Scientist: The target is a putative transcriptional regulator with C-terminal CBS domains, from Beggiatoa: MHIYRLKLISMMSIQIDIGRRIRQIRKEKGLTQTDLANALGFDRSFLSKIEAGTSDVTSSTLYEIAKYLDISVASLYGEEPSPPLERETKRLSELLETLSPEEIAIIKKVMYAFADSNKFRHKTVS

The starting antibody Fv, numbered sequentially along each chain, is: VH: QVQLQQSGPELVRPGVSVKISCKGSGYTFTSNSMHWVKQSHAESLEWIGVINLDGSYTNYNQKFKDKATMTVDISSSTAYLELARLTSEDSAIYYCARRAKGVPGFLYWGQGTLVTVSS VL: DIVMTQTPKFLLVSAGDKVTITCKASQSISKYLTWYQQKPGQSPKLLIYYASTRLAGVPDRFTGSGYGTDFTFTISTVQAEDLAVYFCQQNDNSPLTFGGGTKVEIK

In silico complex, binder last:
Amino acid sequence: MHIYRLKLISMMSIQIDIGRRIRQIRKEKGLTQTDLANALGFDRSFLSKIEAGTSDVTSSTLYEIAKYLDISVASLYGEEPSPPLERETKRLSELLETLSPEEIAIIKKVMYAFADSNKFRHKTVS
Amino acid sequence: QVQLQQSGPELVRPGVSVKISCKGSGYTFTSNSMHWVKQSHAESLEWIGVINLDGSYTNYNQKFKDKATMTVDISSSTAYLELARLTSEDSAIYYCARRAKGVPGFLYWGQGTLVTVSS
Amino acid sequence: DIVMTQTPKFLLVSAGDKVTITCKASQSISKYLTWYQQKPGQSPKLLIYYASTRLAGVPDRFTGSGYGTDFTFTISTVQAEDLAVYFCQQNDNSPLTFGGGTKVEIK
């Protein structure tokens, strides 16, 4: 039946999106797969399959992951309004509105210097 | 606190199968898995695989893929190891083992189940 | 598979001696090494995890060190009750693998 195939594809897409978000947040927090698996008592291969979207994930497992990563379960399903960087950028914009043009110019120079530096391009967590 | 109780020793002839049980008690955290380890002699430990007690995941050591079958009874948190087509090389002590959150490695071990395959 | 090469295979020592056991991994396992003690007739007992972190209740004479591929386990002053087989285990990558064991006997 055509509708059952569409539901299956949608469920597979949700699992893939959940896995990508877990991986993203894990890396943002500087954790290896082994570190996160050890903290949760998981086999690392299980966590690897969760992040790849190739393993079924129970709601209790998702709750444990979200709790450890200090995020809501809803954010794993993509129900959060924006990524953390986007929210932080908004907060920074609000702060910048309180600063003088001279202070903003200094901050911009520092930010661009960091953006051009090789140091931050090698800060990828595996 | 955490206790893993295994079924008793087995003495069998070649060619049959055996099924070993491991029942856990005394743990409270939901992400439960059970590992199985074979000890052929005092200085030989081999990891057989891992099974999640909620039935969601299994992972076998390729060496044991055709020998061992891990299953779980979800309602009782009891894990099983079935060994098929036994030979003298399968004679060993078989352990179930668990991890604790935050402590890598196997913190909790069953008492072991001796399987002896006689000719 | 990550091969764990454990040496020596056997040590005959006197009480009070220092015991040193090494474990080499065939590829980097970072800090993800565990040491076990197995006394005769008993199940393995976890002593040290993350290469150097002693489990609570494990005596100070047991220490571990290392990172990457080369790991060391030491009993600073061996006692009679330390008669056992000692195993390393990597828990970084599947399949999980053990060293070949070191049997420690006391004269």

Colleague: Every structure and binding change here is a computed prediction, not a lab measurement.

Scientist: Should heavy Y57V with light Y32F and D92S be considered a gain-of-binding variant?

Colleague: No, it is predicted to lose a lot of binding. Originally, heavy Y57 hydrogen-bonds to target D43 and the F46 backbone, light Y32 to target T32 and D35, and light D92 to target T34 and R44. The variant has no reliable placement. Removing both tyrosine hydroxyls may be costly, but the edits can't be separated. The starting design remains the current lead.

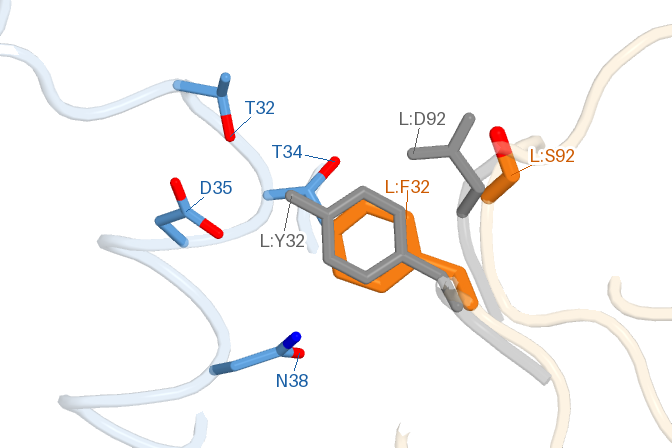
Light Y32F and D92S overlaid on the earlier pose near target T32, T34 and D35, with old side chains gray, new ones orange and the target blue. Here and below, any dashes link polar atoms that lie close in one sampled model; the text follows the consensus of the predictions, so the two can differ.

Scientist: How would you categorise heavy F29S and P104G with light D92T?

Colleague: Affinity-enhancing, as predicted, so this becomes the current lead. Light T92 rests against target T34, replacing the aspartate's hydrogen bonds. Heavy G104 only grazes target N38, where proline packed, and heavy 29 has no steady contact either way. Heavy N59 gains a hydrogen bond to target D43. Removing a negative charge near target D35 might help, though no edit is isolated.

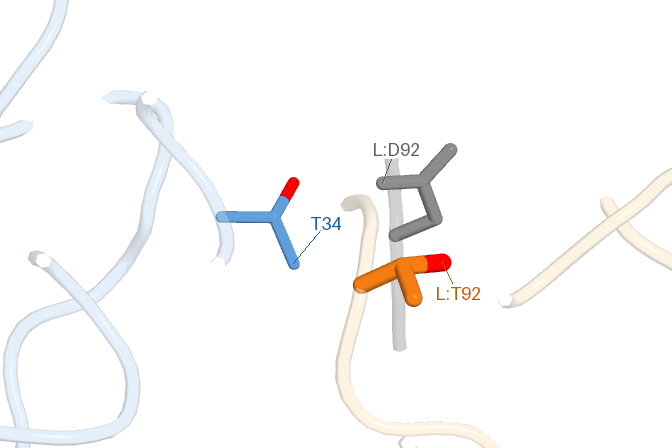
Light D92T beside target T34.

Scientist: Is binding better after heavy N52S, Y57F and G104T, or not?

Colleague: Not. It's predicted to be far worse. Heavy F57 still lies against target S45 and F46, but its hydrogen bonds to D43 and the F46 backbone are gone, suggesting the hydroxyl matters. Heavy S52 loses a faint touch on target F46, and heavy 104 stays marginal.

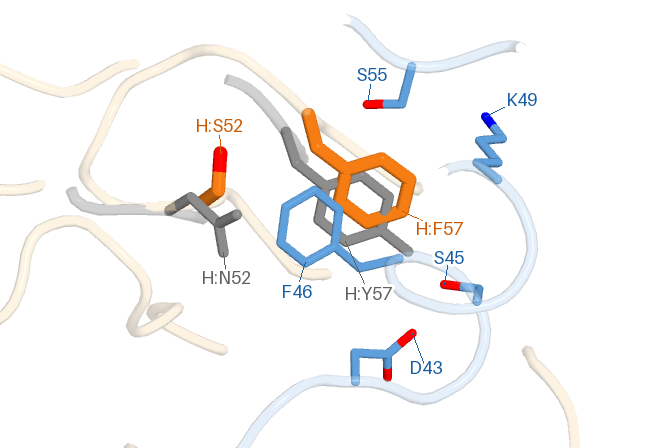
Heavy Y57F and N52S near target D43, S45 and F46.

Scientist: Do heavy N52Y and light Y32W sacrifice binding strength?

Colleague: Yes, a great deal of predicted strength. Heavy Y52 hydrogen-bonds to target D43, but heavy Y57 and N59 lose their bonds to it, so the newcomer may displace better partners. Light W32 keeps packing on target T34 and D35 but loses the hydrogen bond to D35.

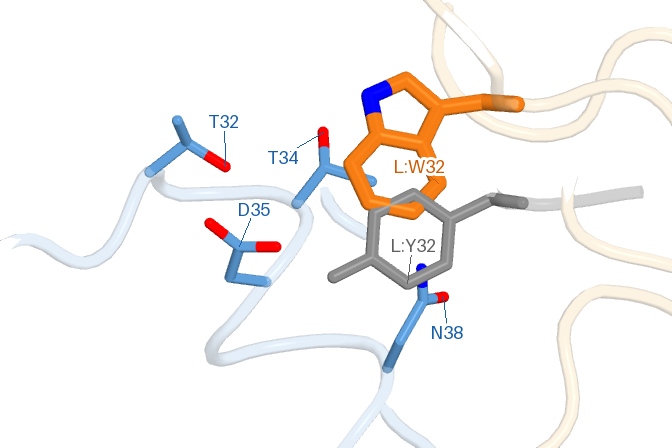
Light Y32W near target T34, D35 and N38.

Scientist: Rate heavy Y57L and R99E as a modification to binding.

Colleague: Very harmful, most likely, and the model finds no dependable pose. Leucine can't supply heavy Y57's hydrogen bonds. Heavy R99, in CDR-H3, lies against target G41, and glutamate there could put a negative charge uncomfortably near target D43.

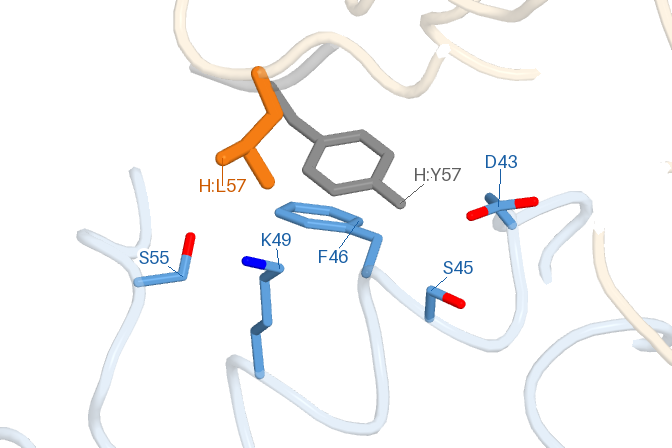
Heavy Y57L overlaid on the earlier pose near target D43, S45 and F46.

Scientist: Do heavy Y57W and V103I with light N91Y count as a gain of binding?

Colleague: No, a large loss is predicted. In the current lead, light N91's backbone hydrogen-bonds to target N38, which heavy V103 just brushes. All the replacements are bulkier, and heavy 57 loses its hydroxyl. Crowding is plausible, but the variant's pose is too uncertain to tell.

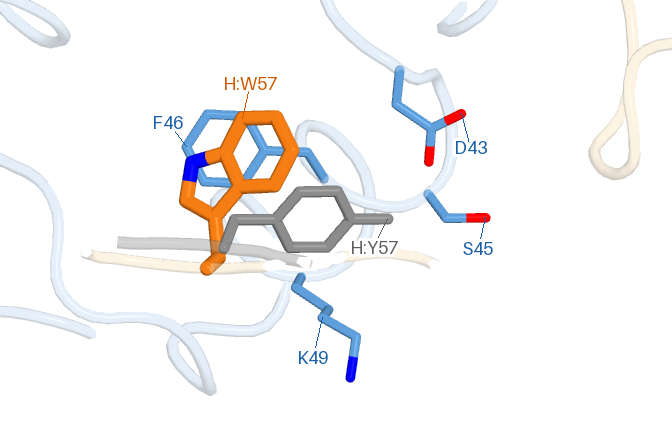
Heavy Y57W overlaid on the earlier pose near target D43, F46 and K49.

Scientist: Which category fits heavy G55F and Y57F with light N93K?

Colleague: Strongly affinity-reducing, by prediction, with no trustworthy pose. Heavy G55 has no steady target contact, but glycine may let CDR-H2 turn. Heavy 57 again lacks its hydroxyl. Light N93 hydrogen-bonds to target R44, so lysine there could bring like charges together.

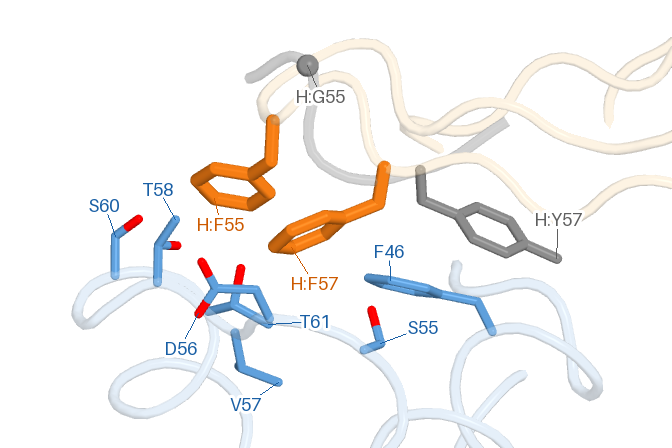
Heavy Y57F and G55F near target F46, S55 and T58.

Scientist: Is binding better after light Y32K and Y50L?

Colleague: No, the prediction is much worse, without a settled pose. Light Y32 covers target T34, D35 and N38, while light Y50 only skims N38 and A39. Lysine could in principle pair with target D35, but it gives up the broad ring, which may be the greater cost.

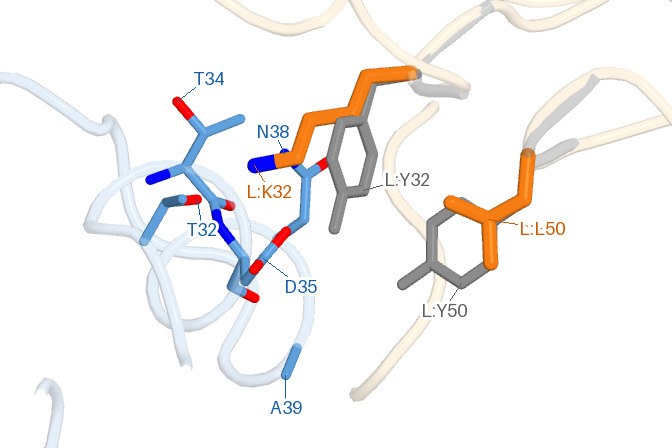
Light Y32K and Y50L overlaid on the earlier pose near target T34, D35 and N38.

Scientist: Is strength sacrificed with heavy Y57W and light Y50M?

Colleague: Yes, modelled strength falls sharply, and no convincing pose emerges. Light Y50 has little contact to lose, so suspicion falls on heavy 57. Tryptophan is aromatic, but its donor sits differently from tyrosine's and may miss target D43.

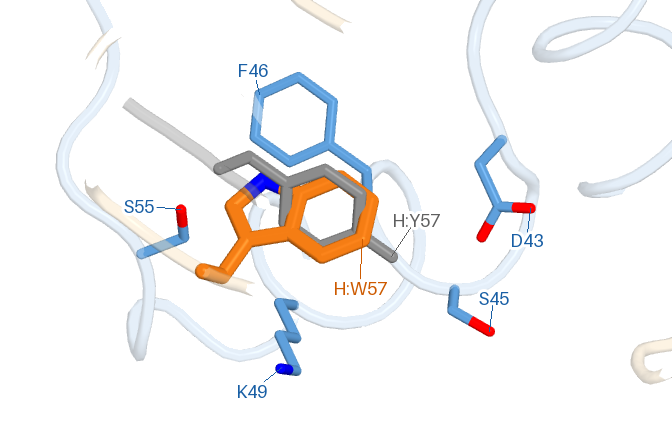
Heavy Y57W near target D43, S45 and F46.

Scientist: How do you rate heavy R99S and V103T?

Colleague: Neutral, most likely, so the current lead stays. Heavy S99 only grazes target G41, where arginine packed, and heavy T103 is as peripheral to target N38 as valine. Heavy K101 regains contact with target L40, while heavy N59 loses its bond to D43. Arginine at heavy 99 looks dispensable, at least in this pairing.

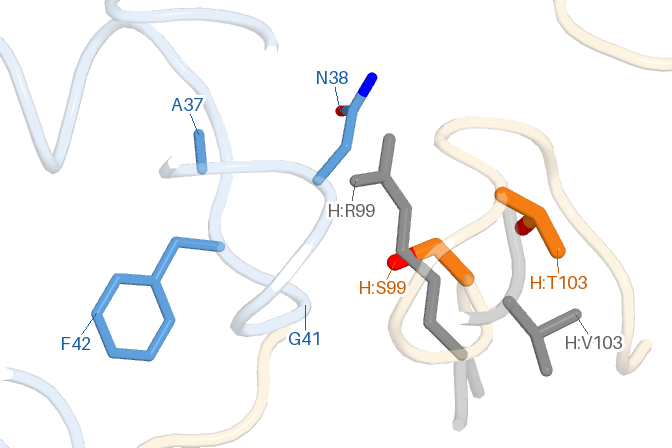
Heavy R99S and V103T near target N38 and G41.

Scientist: Should heavy R99E with light Y32N be considered a gain-of-binding variant?

Colleague: No, it's expected to lose binding badly, with no credible pose. Asparagine is too small to cover target T34, D35 and N38 as light Y32 does. Since serine is tolerated at heavy 99, any harm from glutamate probably reflects its charge more than lost packing on target G41.

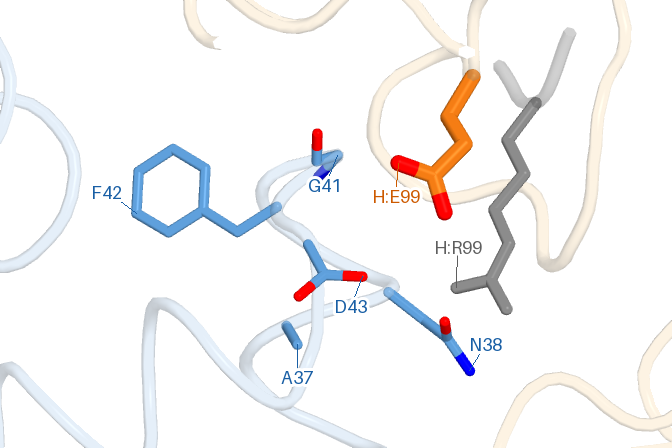
Heavy R99E near target G41, F42 and D43.

Scientist: Categorise light T92F and N93K.

Colleague: Heavily affinity-reducing, in the prediction. These CDR-L3 positions give up their contacts with target T34 and R44, and the antibody docks differently. Light F92 now meets target L31 and Y68, and light K93 meets target L31 and D35. A large ring and a positive charge may not fit the original site.

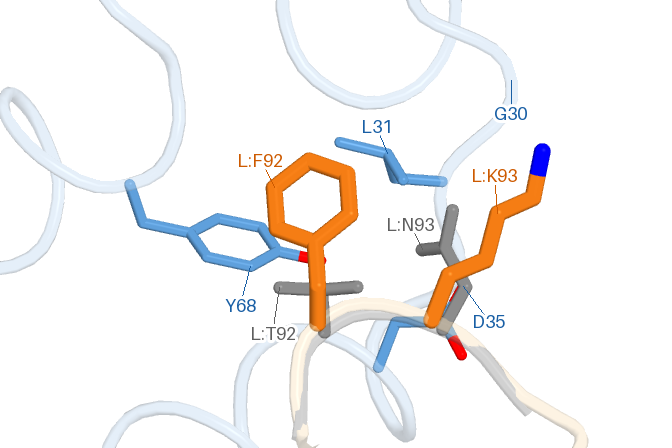
Light T92F and N93K near target L31, D35 and Y68, with the old binder overlaid on the new pose.

Scientist: Is binding better after heavy S31V and S33F, or not?

Colleague: Better, yes, as modelled, and this becomes the current lead. Both CDR-H1 serines had sat by target G41. Now heavy V31 packs against target F42 and S60, and heavy F33 against F42, D43 and F46. Covering those target phenylalanines with nonpolar side chains plausibly explains the gain. Light K31 also forms a salt bridge with target D35.

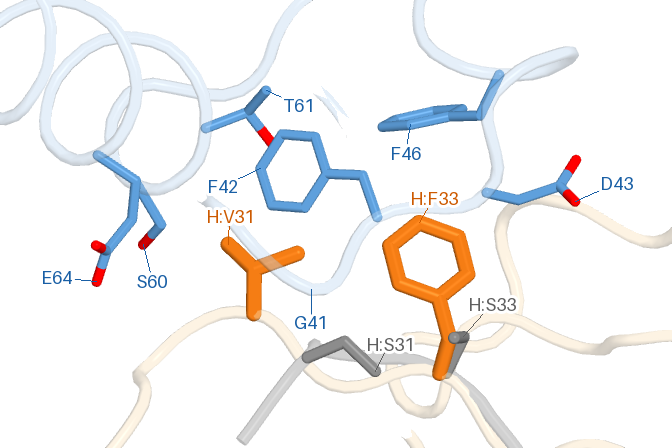
Heavy S31V and S33F near target F42, F46 and S60, with the old binder overlaid on the new pose.

Scientist: Do heavy N52L and light Y50N sacrifice strength?

Colleague: No, predicted strength improves, making this the current lead. Heavy L52 settles against target F46, which asparagine hardly reached, extending the nonpolar patch. Light N50 gives up the hydrogen bond and packing that tyrosine has with target N38 in the previous lead, but light N91 gains a bond to N38. Either edit could be responsible.

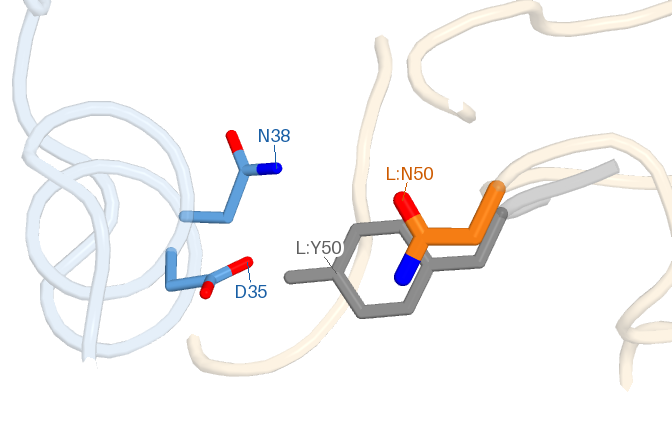
Light Y50N near target D35 and N38.

Scientist: Rate heavy V31Y and Y57M with light T92Y.

Colleague: Most likely very harmful. Heavy Y31 reaches further, adding contacts with target T61 and E64. But heavy M57 keeps only packing on target F46, with no hydrogen bonds, and light Y92 loses threonine's contact with target T34. Those losses seem to outweigh the added reach.

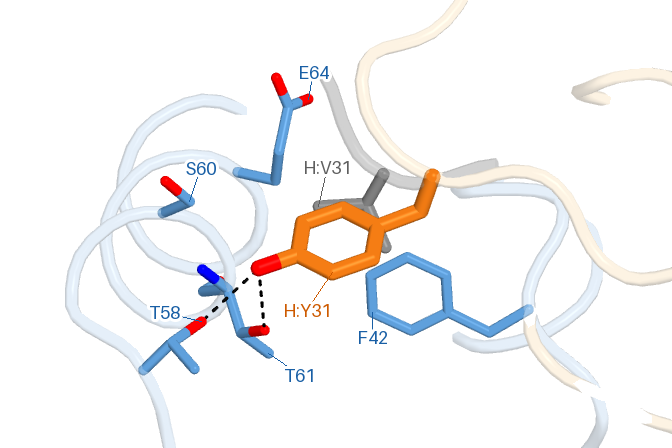
Heavy V31Y near target F42, S60, T61 and E64.

Scientist: Do heavy F33Y and K101N make a gain-of-binding variant?

Colleague: No, the computed loss is large. Heavy Y33 keeps target F42 and F46 but trades D43 for G41. Heavy N101 still touches target L40 but can't form lysine's salt bridge with E64. That missing charge pair is a likely cause, though the added hydroxyl could contribute.

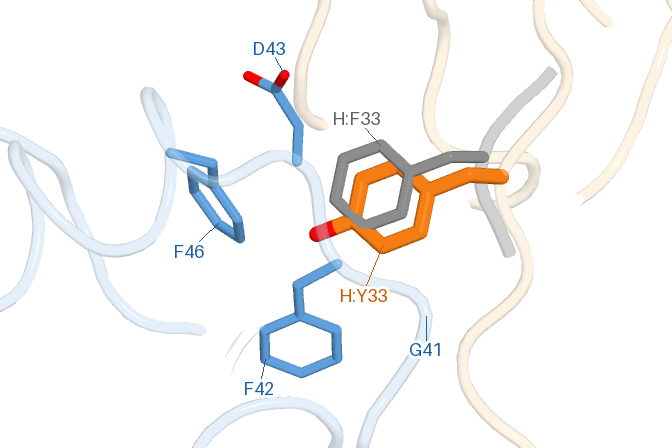
Heavy F33Y near target G41, F42, D43 and F46.

Scientist: Which design comes out best overall?

Colleague: The current lead, carrying heavy F29S, S31V, S33F, N52L and P104G with light Y50N and D92T. Its modelled interface is confident, and it is predicted to bind far better than the start: VH: QVQLQQSGPELVRPGVSVKISCKGSGYTSTVNFMHWVKQSHAESLEWIGVILLDGSYTNYNQKFKDKATMTVDISSSTAYLELARLTSEDSAIYYCARRAKGVGGFLYWGQGTLVTVSS VL: DIVMTQTPKFLLVSAGDKVTITCKASQSISKYLTWYQQKPGQSPKLLIYNASTRLAGVPDRFTGSGYGTDFTFTISTVQAEDLAVYFCQQNTNSPLTFGGGTKVEIK

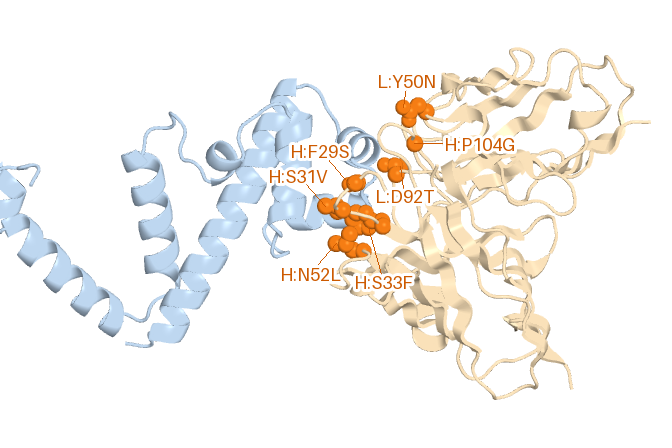
The whole final complex, with the target pale blue, the binder pale orange and side chains that differ from the start as orange spheres.

Scientist: What does this target want from a binder?

Colleague: The predictions favor nonpolar side chains over target F42 and F46: valine at heavy 31, phenylalanine at heavy 33 and leucine at heavy 52. They favor tyrosine at heavy 57, bonding to target D43 and the F46 backbone, and at light 32, bonding to target T32 and D35. Every step replacing either tyrosine fares far worse, though always alongside other edits.

Around those, the favored design has lysines at heavy 101 and light 31 pairing with target E64 and D35, a compact threonine at light 92 against target T34, and light N91 and the heavy G102 backbone holding target N38. With the same caution about combined edits, the predictions argue against glutamate at heavy 99, lysine at light 93, large rings at light 91 or 92, and new contacts that cost the tyrosines their hydrogen bonds.